The binder covered a mostly helical surface on a bacterial bacteriocin-protection protein of the YdeI/OmpD-associated family. On one side lay a helix rich in arginine and glutamine, in the middle a short loop with exposed backbone, and on the other side an isoleucine and a leucine bordered by charged residues. The binder was a nanobody (VHH) of 118 residues. Every structure and every effect on binding described here came from computation, with nothing measured by experiment.

Target sequence: MSVKEIESFYPSNRQQWREWLQENHAKKQSIWLIHYKIKSSMPTISWSEAVDEALCFGWIDSKAKPIDEEKYMQFFSKRRAISTWSKVNKEKVQKLIDGGTMTKAGLESIEIAKQNGSWTILDEVEALIIPNDLEAV

Starting nanobody: QVQLVESGGGLVQAGGSLRLSCVVSGSIFSTYRMGWYRQAPGKQRELVAAIFDDGFLYYVDSVKGRFTISKDNAKKTVYLQMNSLKPEDTADYFCNLRNLARIGDQVWGQGTQVTVSS

Folding the sequences together gives this model.
Amino acid sequence: MSVKEIESFYPSNRQQWREWLQENHAKKQSIWLIHYKIKSSMPTISWSEAVDEALCFGWIDSKAKPIDEEKYMQFFSKRRAISTWSKVNKEKVQKLIDGGTMTKAGLESIEIAKQNGSWTILDEVEALIIPNDLEAV
Amino acid sequence: QVQLVESGGGLVQAGGSLRLSCVVSGSIFSTYRMGWYRQAPGKQRELVAAIFDDGFLYYVDSVKGRFTISKDNAKKTVYLQMNSLKPEDTADYFCNLRNLARIGDQVWGQGTQVTVSS
Repeated sequence: MSVKEIESFYPSNRQQWREWLQENHAKKQSIWLIHYKIKSSMPTISWSEAVDEALCFGWIDSKAKPIDEEKYMQFFSKRRAISTWSKVNKEKVQKLIDGGTMTKAGLESIEIAKQNGSWTILDEVEALIIPNDLEAV
Repeated sequence: QVQLVESGGGLVQAGGSLRLSCVVSGSIFSTYRMGWYRQAPGKQRELVAAIFDDGFLYYVDSVKGRFTISKDNAKKTVYLQMNSLKPEDTADYFCNLRNLARIGDQVWGQGTQVTVSS
């Protein structure tokens, strides 16, 4: 197995991550975002801030890996057109829309999901968790 | 120093129409979004419609097909044409200019009241 350099980016704050996304969201497919752990003295973006900005540009996180005692990295990628939308992520993007940070790219990803059915596919699963008519049988 | 001045609000019967205007004075950001927000009593402010610097449009689902956002760059004016108005459209309507490149960089108008009677 050949070892390849892992492309990564360290933002010290939310604005630097937004600037990276503005420049790169359309021309790159993924990035590893470096975070410093809470106990480190190094400036770092929070997990929640990183996810929020990614959603603004039609990107999403999927996994994280430790680097060392002070750092970990979070994998971000362009959201695929067929990606499903959880209730939590729907609520997050509504807050981002109303808060004004949402971009065209983020809105387009939502419209694609609405058009292809991915926006609502989990609604039936989430409704089946506690269905009154099924419990009565 | 950018200022936004809304006009065009008022009282209208259900099924009627209104046209809101937002006149922009000063310099506009290079990467921006203009939006119309509304806030009904006891409710959170919500984005109703937006127009981006490249002409891309956004509408909240409850107004699609009834509201149209547009801009006139020569007049530095953004419009919200509101047709088939319903009592639930009653709210204060606010114009907003947002710098998409810098978090937190935005300007609000003072708002215009729209009241839709049944």

Numbering runs sequentially along each chain and follows no antibody scheme. At the start, the nanobody's second binding loop, CDR2, laid F52, F56 and Y58 around target L107, while its D54 formed a salt bridge with target K104. Framework residues Y37 and L47 met target D98, and D61 and K64 paired with target K114 and E111. CDR3 reached from the target's central loop to its R14, Q15, R18 and Q22. This nanobody was the first working design, meaning the best so far, on which each round's mutations were made and against which they were judged.

## Round 1: F56D and L100H

Due to F56D and L100H, the predicted interaction was severely undermined. Binder F56 had rested against target K104, L107 and E108, and the backbone of L100 had hydrogen-bonded to target R18 and Q22. The variant could not be placed reliably, so its contacts were unknown. Aspartate may have covered target L107 poorly and repelled E108.

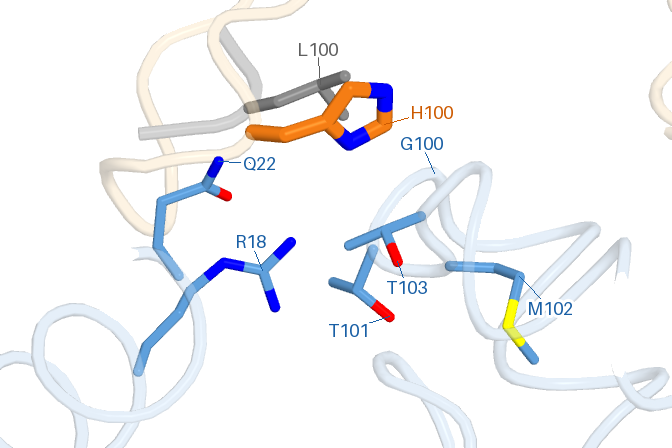
L100H is shown with the old side chain in gray, the new one in orange, and target residues including R18, Q22 and T101 in blue. These views use one predicted model apiece and draw its polar contacts as dashes; some don't hold up in repeat predictions, and the text doesn't count them.

## Round 2: F56E and L100K

In silico, F56E and L100K sharply lowered affinity for the target. No trustworthy binding arrangement emerged. An acid again replaced the ring beside target E108, while lysine brought positive charge to a position near target R18, so repulsion was plausible at either site.

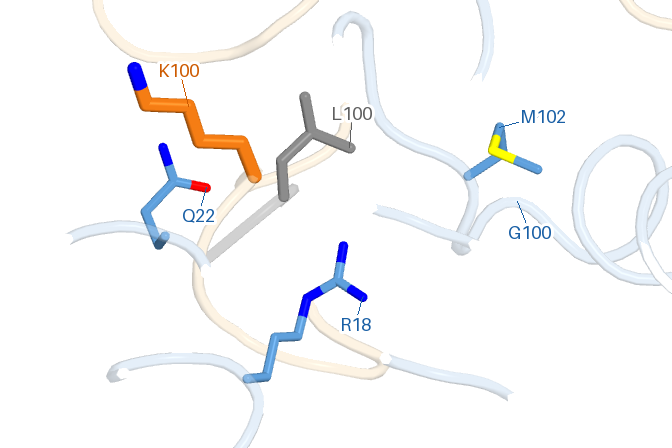
L100K is shown with target R18, Q22, G100 and M102.

## Round 3: F56Q and I103Y

With F56Q and I103Y, the modelled association seemed to hold, and the working design was left unchanged. Binder Q56 still touched target K104 but gave up L107 and E108. Binder I103 had leaned on target R14 and R18; tyrosine lay against R14 and T101, added a hydrogen bond to R14 and kept the backbone bond to Q15. Either both mutations were tolerated or a gain offset a loss.

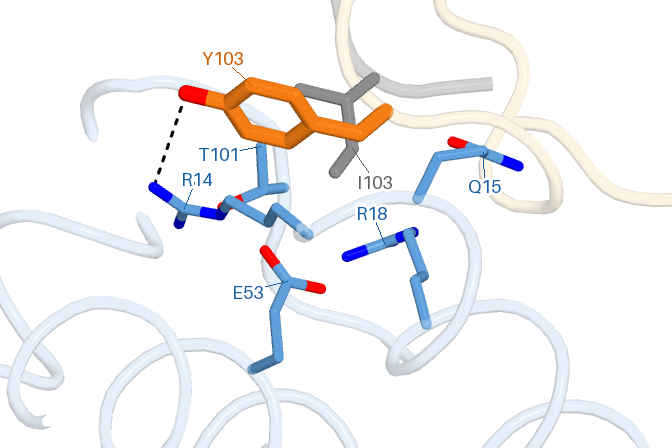
I103Y is shown with target R14, Q15, R18, E53 and T101.

## Round 4: F56K and Y58M

F56K and Y58M were predicted to weaken binding greatly. Binder Y58 had covered target I97 and L107, with F56 alongside, and the variant found no dependable position. Replacing both flat rings with flexible chains may have spoiled the fit over this hydrophobic patch.

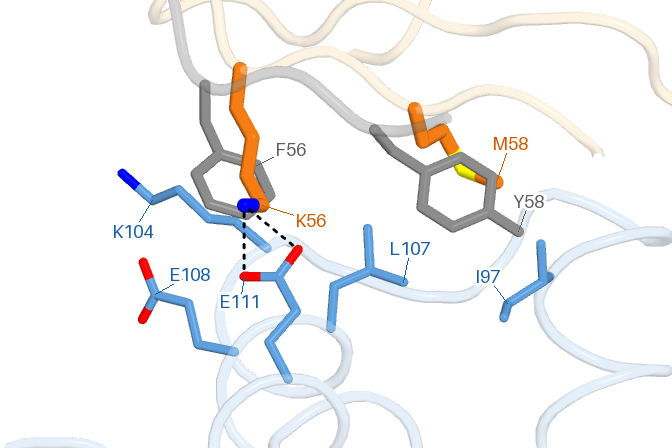
F56K and Y58M are shown with target I97, K104, L107, E108 and E111.

## Round 5: R33K, F52I and D54W

The computation for R33K, F52I and D54W gave much weaker binding. Binder R33 had only grazed target I97 and G100, whereas F52 had sat against target T103, K104 and L107. The new interface was too uncertain to read, although tryptophan could not have preserved the salt bridge from binder D54 to target K104.

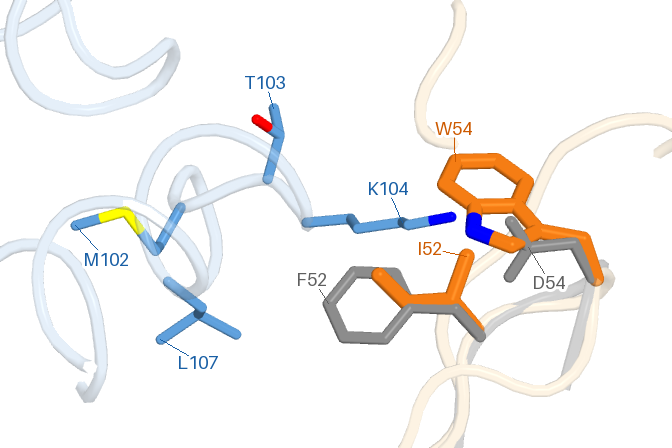
D54W and F52I are shown with target M102, T103, K104 and L107, the variant overlaid on the earlier design's pose.

## Round 6: M34T and L100M

With M34T and L100M, the predicted affinity rose, and both entered the working design. Binder position 34, in CDR1, had no lasting contact with the target before or after. Binder M100 kept the backbone hydrogen bond to target R18 but lost the one to Q22, and D54 settled against target K104. These small shifts did not clearly explain the gain.

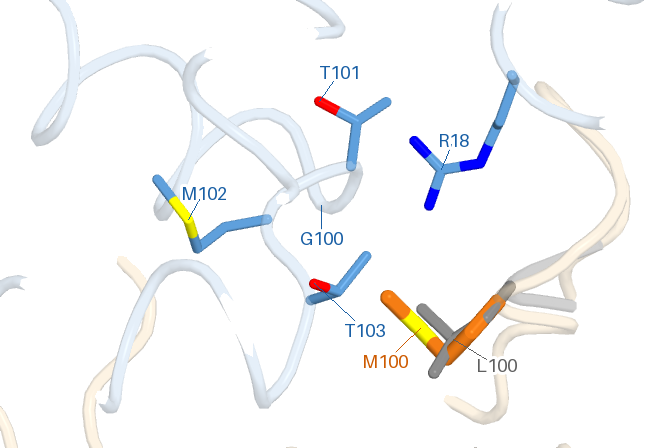
L100M is shown with target R18 and the loop from G100 to T103.

## Round 7: M100V and I103F

Due to M100V and I103F, the modelled interaction was undermined. Binder V100 retained the backbone bond to target R18. Binder F103 spread across target R14, Q15, R18, E53 and T101, but its backbone bond to Q15 disappeared, and binder D54 lay less snugly against target K104. Broader side-chain contact may not have repaid the lost hydrogen bond.

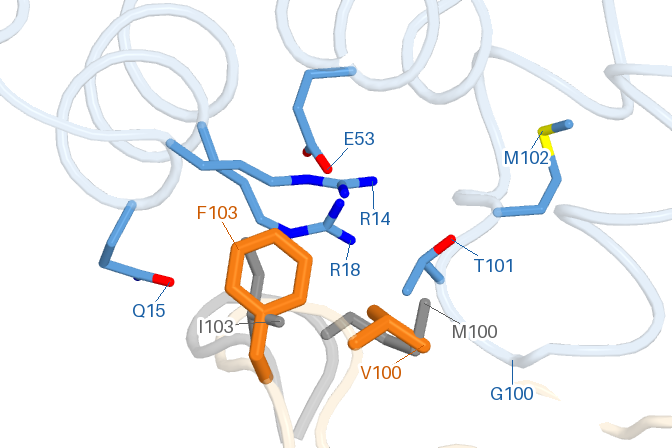
I103F and M100V are shown with target residues including R14, Q15, R18 and E53.

## Round 8: I28T and Y32D

In silico, I28T and Y32D raised affinity for the target, and both were carried forward. Neither CDR1 position touched the target consistently, before or after mutation. Elsewhere, binder R102 gained a salt bridge with target E19. An indirect effect on CDR3 was possible, but the contacts did not reveal how it would arise.

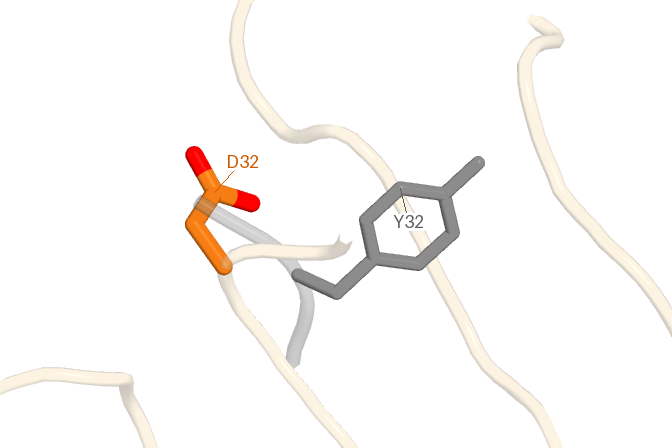
Y32D is shown with no target residue near enough to be drawn.

## Round 9: F56R, Y58H and I103L

With F56R, Y58H and I103L, the predicted association seemed to deteriorate badly. No reliable complex was obtained. Leucine was a modest change beside target R14 and R18, so suspicion fell more on the charged arginine and the smaller, polar histidine that replaced the rings over target L107.

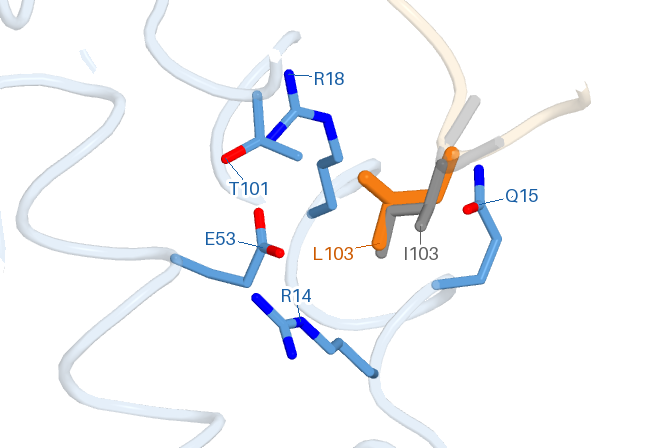
I103L is shown with target R14, Q15, R18, E53 and T101.

## Round 10: Y58I and I103Y

Y58I and I103Y greatly weakened computed binding. Binder Y103 made the same contacts as in round 3, including the hydrogen bond to target R14. Binder I58 reached target L107 but no longer I97, while binder L47 lost its hold on target I97 and D98, and F52 parted from target K104. Since I103Y had appeared earlier without a net penalty, the shorter side chain at 58 was the likelier cause.

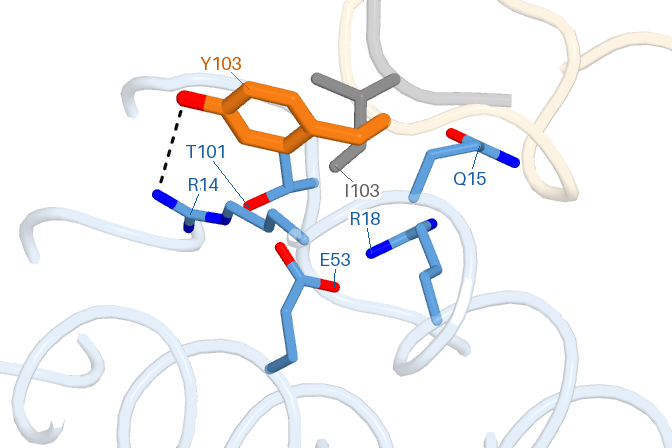
I103Y is shown among target R14, Q15, R18, E53 and T101.

## Round 11: Y58K, A101G and I103Y

For Y58K, A101G and I103Y, the computed result was far weaker binding. Binder A101 had touched target Q22 and bonded through its backbone to Q15, but the variant's placement was unresolved. Lysine probably suited target I97 and L107 poorly, and glycine may also have made CDR3 too flexible.

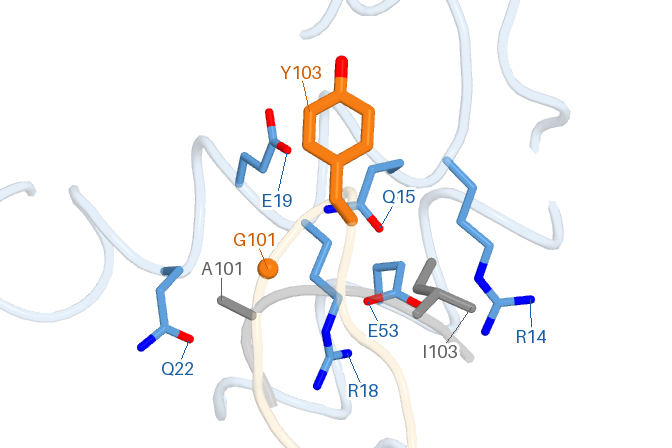
I103Y and A101G are shown with target residues including R14, Q15 and Q22, the variant overlaid on the earlier design's pose.

## Round 12: F52M, D54N and F56L

With F52M, D54N and F56L, the expected affinity fell steeply. The mutations removed two rings from around target L107 and the charge that had paired with target K104, leaving no credible binding geometry. Methionine and leucine are both hydrophobic, which suggested that ring shape, the salt bridge or both mattered beyond greasiness alone.

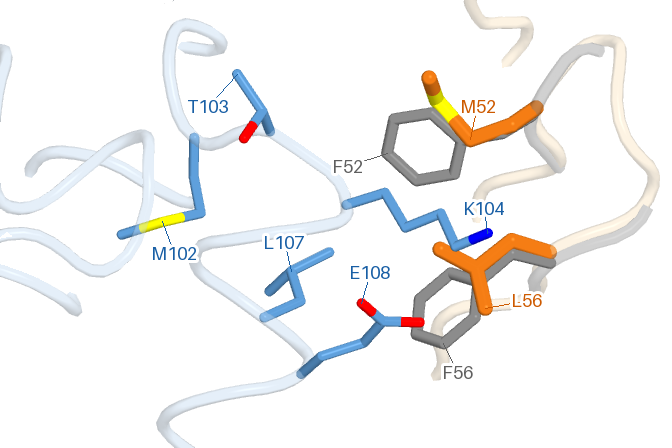
F52M and F56L are shown with target residues including K104, L107 and E108, the variant overlaid on the earlier design's pose.

## Round 13: R98Y, M100D and R102H

Due to R98Y, M100D and R102H, the predicted interaction was heavily undermined. Binder Y98 traded arginine's hydrogen bonds to the backbone of target G99 and G100 for a bond to R18. Binder D100 kept methionine's contacts with target R18 and T103 but not T101, and H102 lost the salt bridge to target E19. Placing a carboxylate against the target's loop may have been costly, since charged groups resist losing their water.

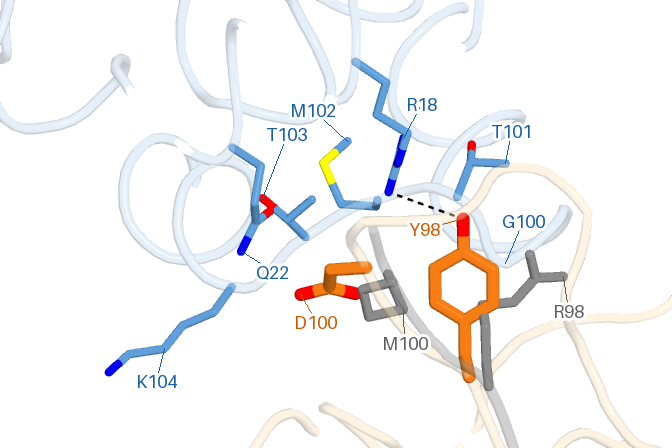
M100D and R98Y are shown with target residues including R18, G100, T101 and T103.

## Round 14: M100Y and R102S

In silico, M100Y and R102S lowered affinity by a wide margin. Binder Y100 shifted from target T101 to M102, hydrogen-bonding to its backbone. However, binder S102 could not bridge to target E19, binder K64 lost its pairing with target E111, and binder R98 came close to the like-charged target R18. Poorer electrostatics may have outweighed the new bond.

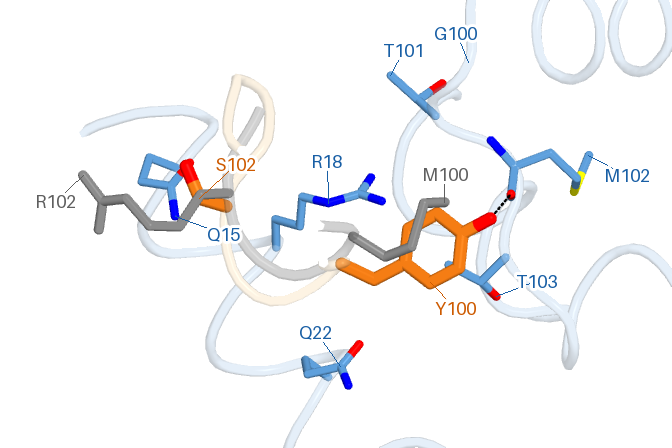
M100Y and R102S are shown with target residues including Q15, R18, M102 and T103.

## Round 15: R98G and R102I

With R98G and R102I, the modelled association seemed to hold, and neither was adopted. Binder G98 lost arginine's grip on the target's loop, and I102 gave up the bridge to target E19. Meanwhile, binder R33 and Q106 bonded to the backbone of target G100 and G99, respectively, perhaps compensating. Loss of these arginines alone therefore seemed unlikely to explain rounds 13 and 14, which pointed toward their replacements or position 100.

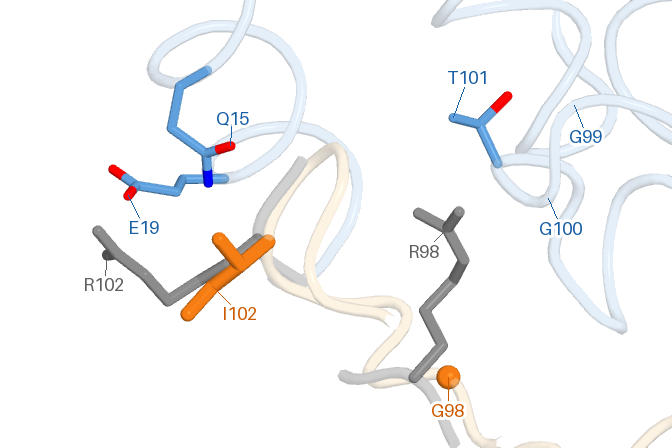
R98G and R102I are shown with target Q15, E19, G99, G100 and T101.

## Round 16: F29S, R98S and A101V

F29S, R98S and A101V improved predicted binding, and all joined the working design. Binder position 29 remained without a stable target contact. Binder S98 rested against target G100 without arginine's hydrogen bonds, and V101 kept alanine's contacts with target Q15 and Q22. Binder Y37 gained a bond to the backbone of target D98 and I103 drew against target Q15, although the salt bridge from R102 to target E19 was lost. A small residue at 98 and a fuller one at 101 may have seated CDR3 better, but no mutation could be credited alone.

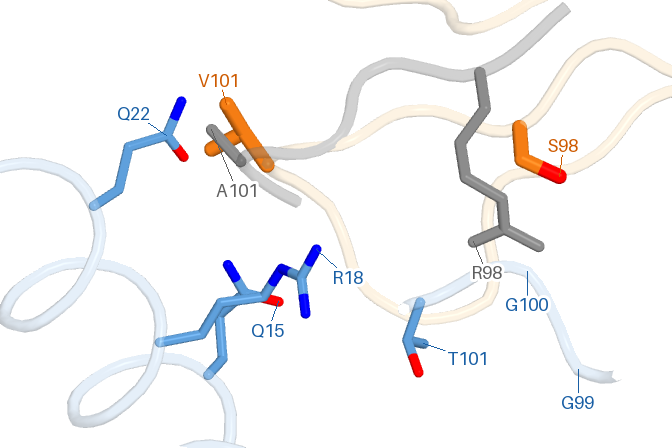
A101V and R98S are shown with target residues including Q15, Q22 and G100.

## Round 17: Y58V and S98R

The computation for Y58V and S98R gave much weaker binding. Binder R98 recovered a bond to the backbone of target G100, but V58 lost target I97 and only brushed L107. Binder Y37 and L47 also let go of target D98. Because earlier working designs had carried R98, valine was the more probable cause, echoing the loosened framework of round 10.

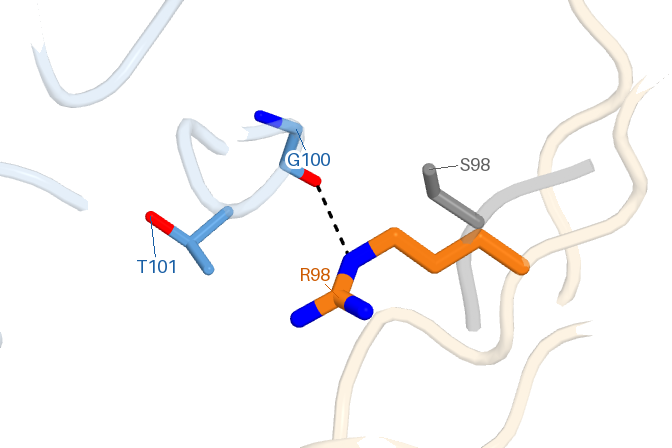
S98R is shown with target G100 and T101.

## The resulting design

The best design came from round 16 and was predicted to bind far better than the starting nanobody, with a confidently modelled interface. It carried I28T, F29S, Y32D, M34T, R98S, L100M and A101V.

Final nanobody: QVQLVESGGGLVQAGGSLRLSCVVSGSTSSTDRTGWYRQAPGKQRELVAAIFDDGFLYYVDSVKGRFTISKDNAKKTVYLQMNSLKPEDTADYFCNLSNMVRIGDQVWGQGTQVTVSS

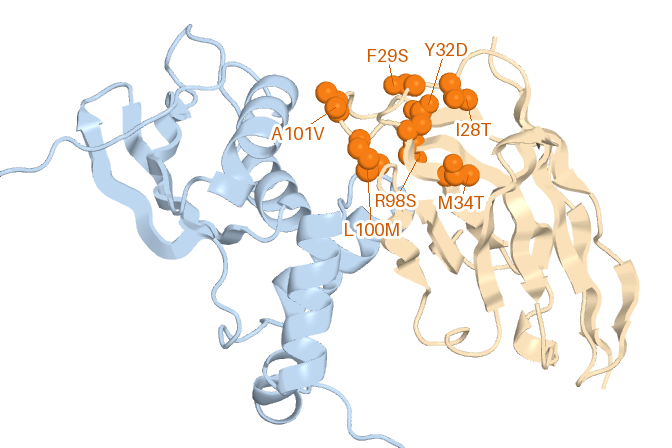
The whole final complex is shown with the target in pale blue, the binder in pale orange and side chains that differ from the start as orange spheres.

Mutations always came in groups, so preferences at single positions remained inferences. The predictions favored aromatic cover of target I97 and L107, most clearly by binder Y58, whose every replacement accompanied a large loss. They also favored keeping binder F52 and F56, although glutamine at 56 was tolerated alongside I103Y. Around this patch, the best design held target D98 with Y37 and L47, and met target K104, K114 and E111 with the opposite charges of D54, D61 and K64.

In CDR3, the predictions favored a small serine at 98, methionine at 100 and aliphatic residues at 101 and 103, with backbone hydrogen bonds to target Q15 and R18. Every improvement also included a more polar CDR1 residue, for reasons the contacts left unexplained. The changes to avoid were replacing binder Y58, putting a charge at 56, altering F52 and D54 together, and placing charged or aromatic side chains at 100.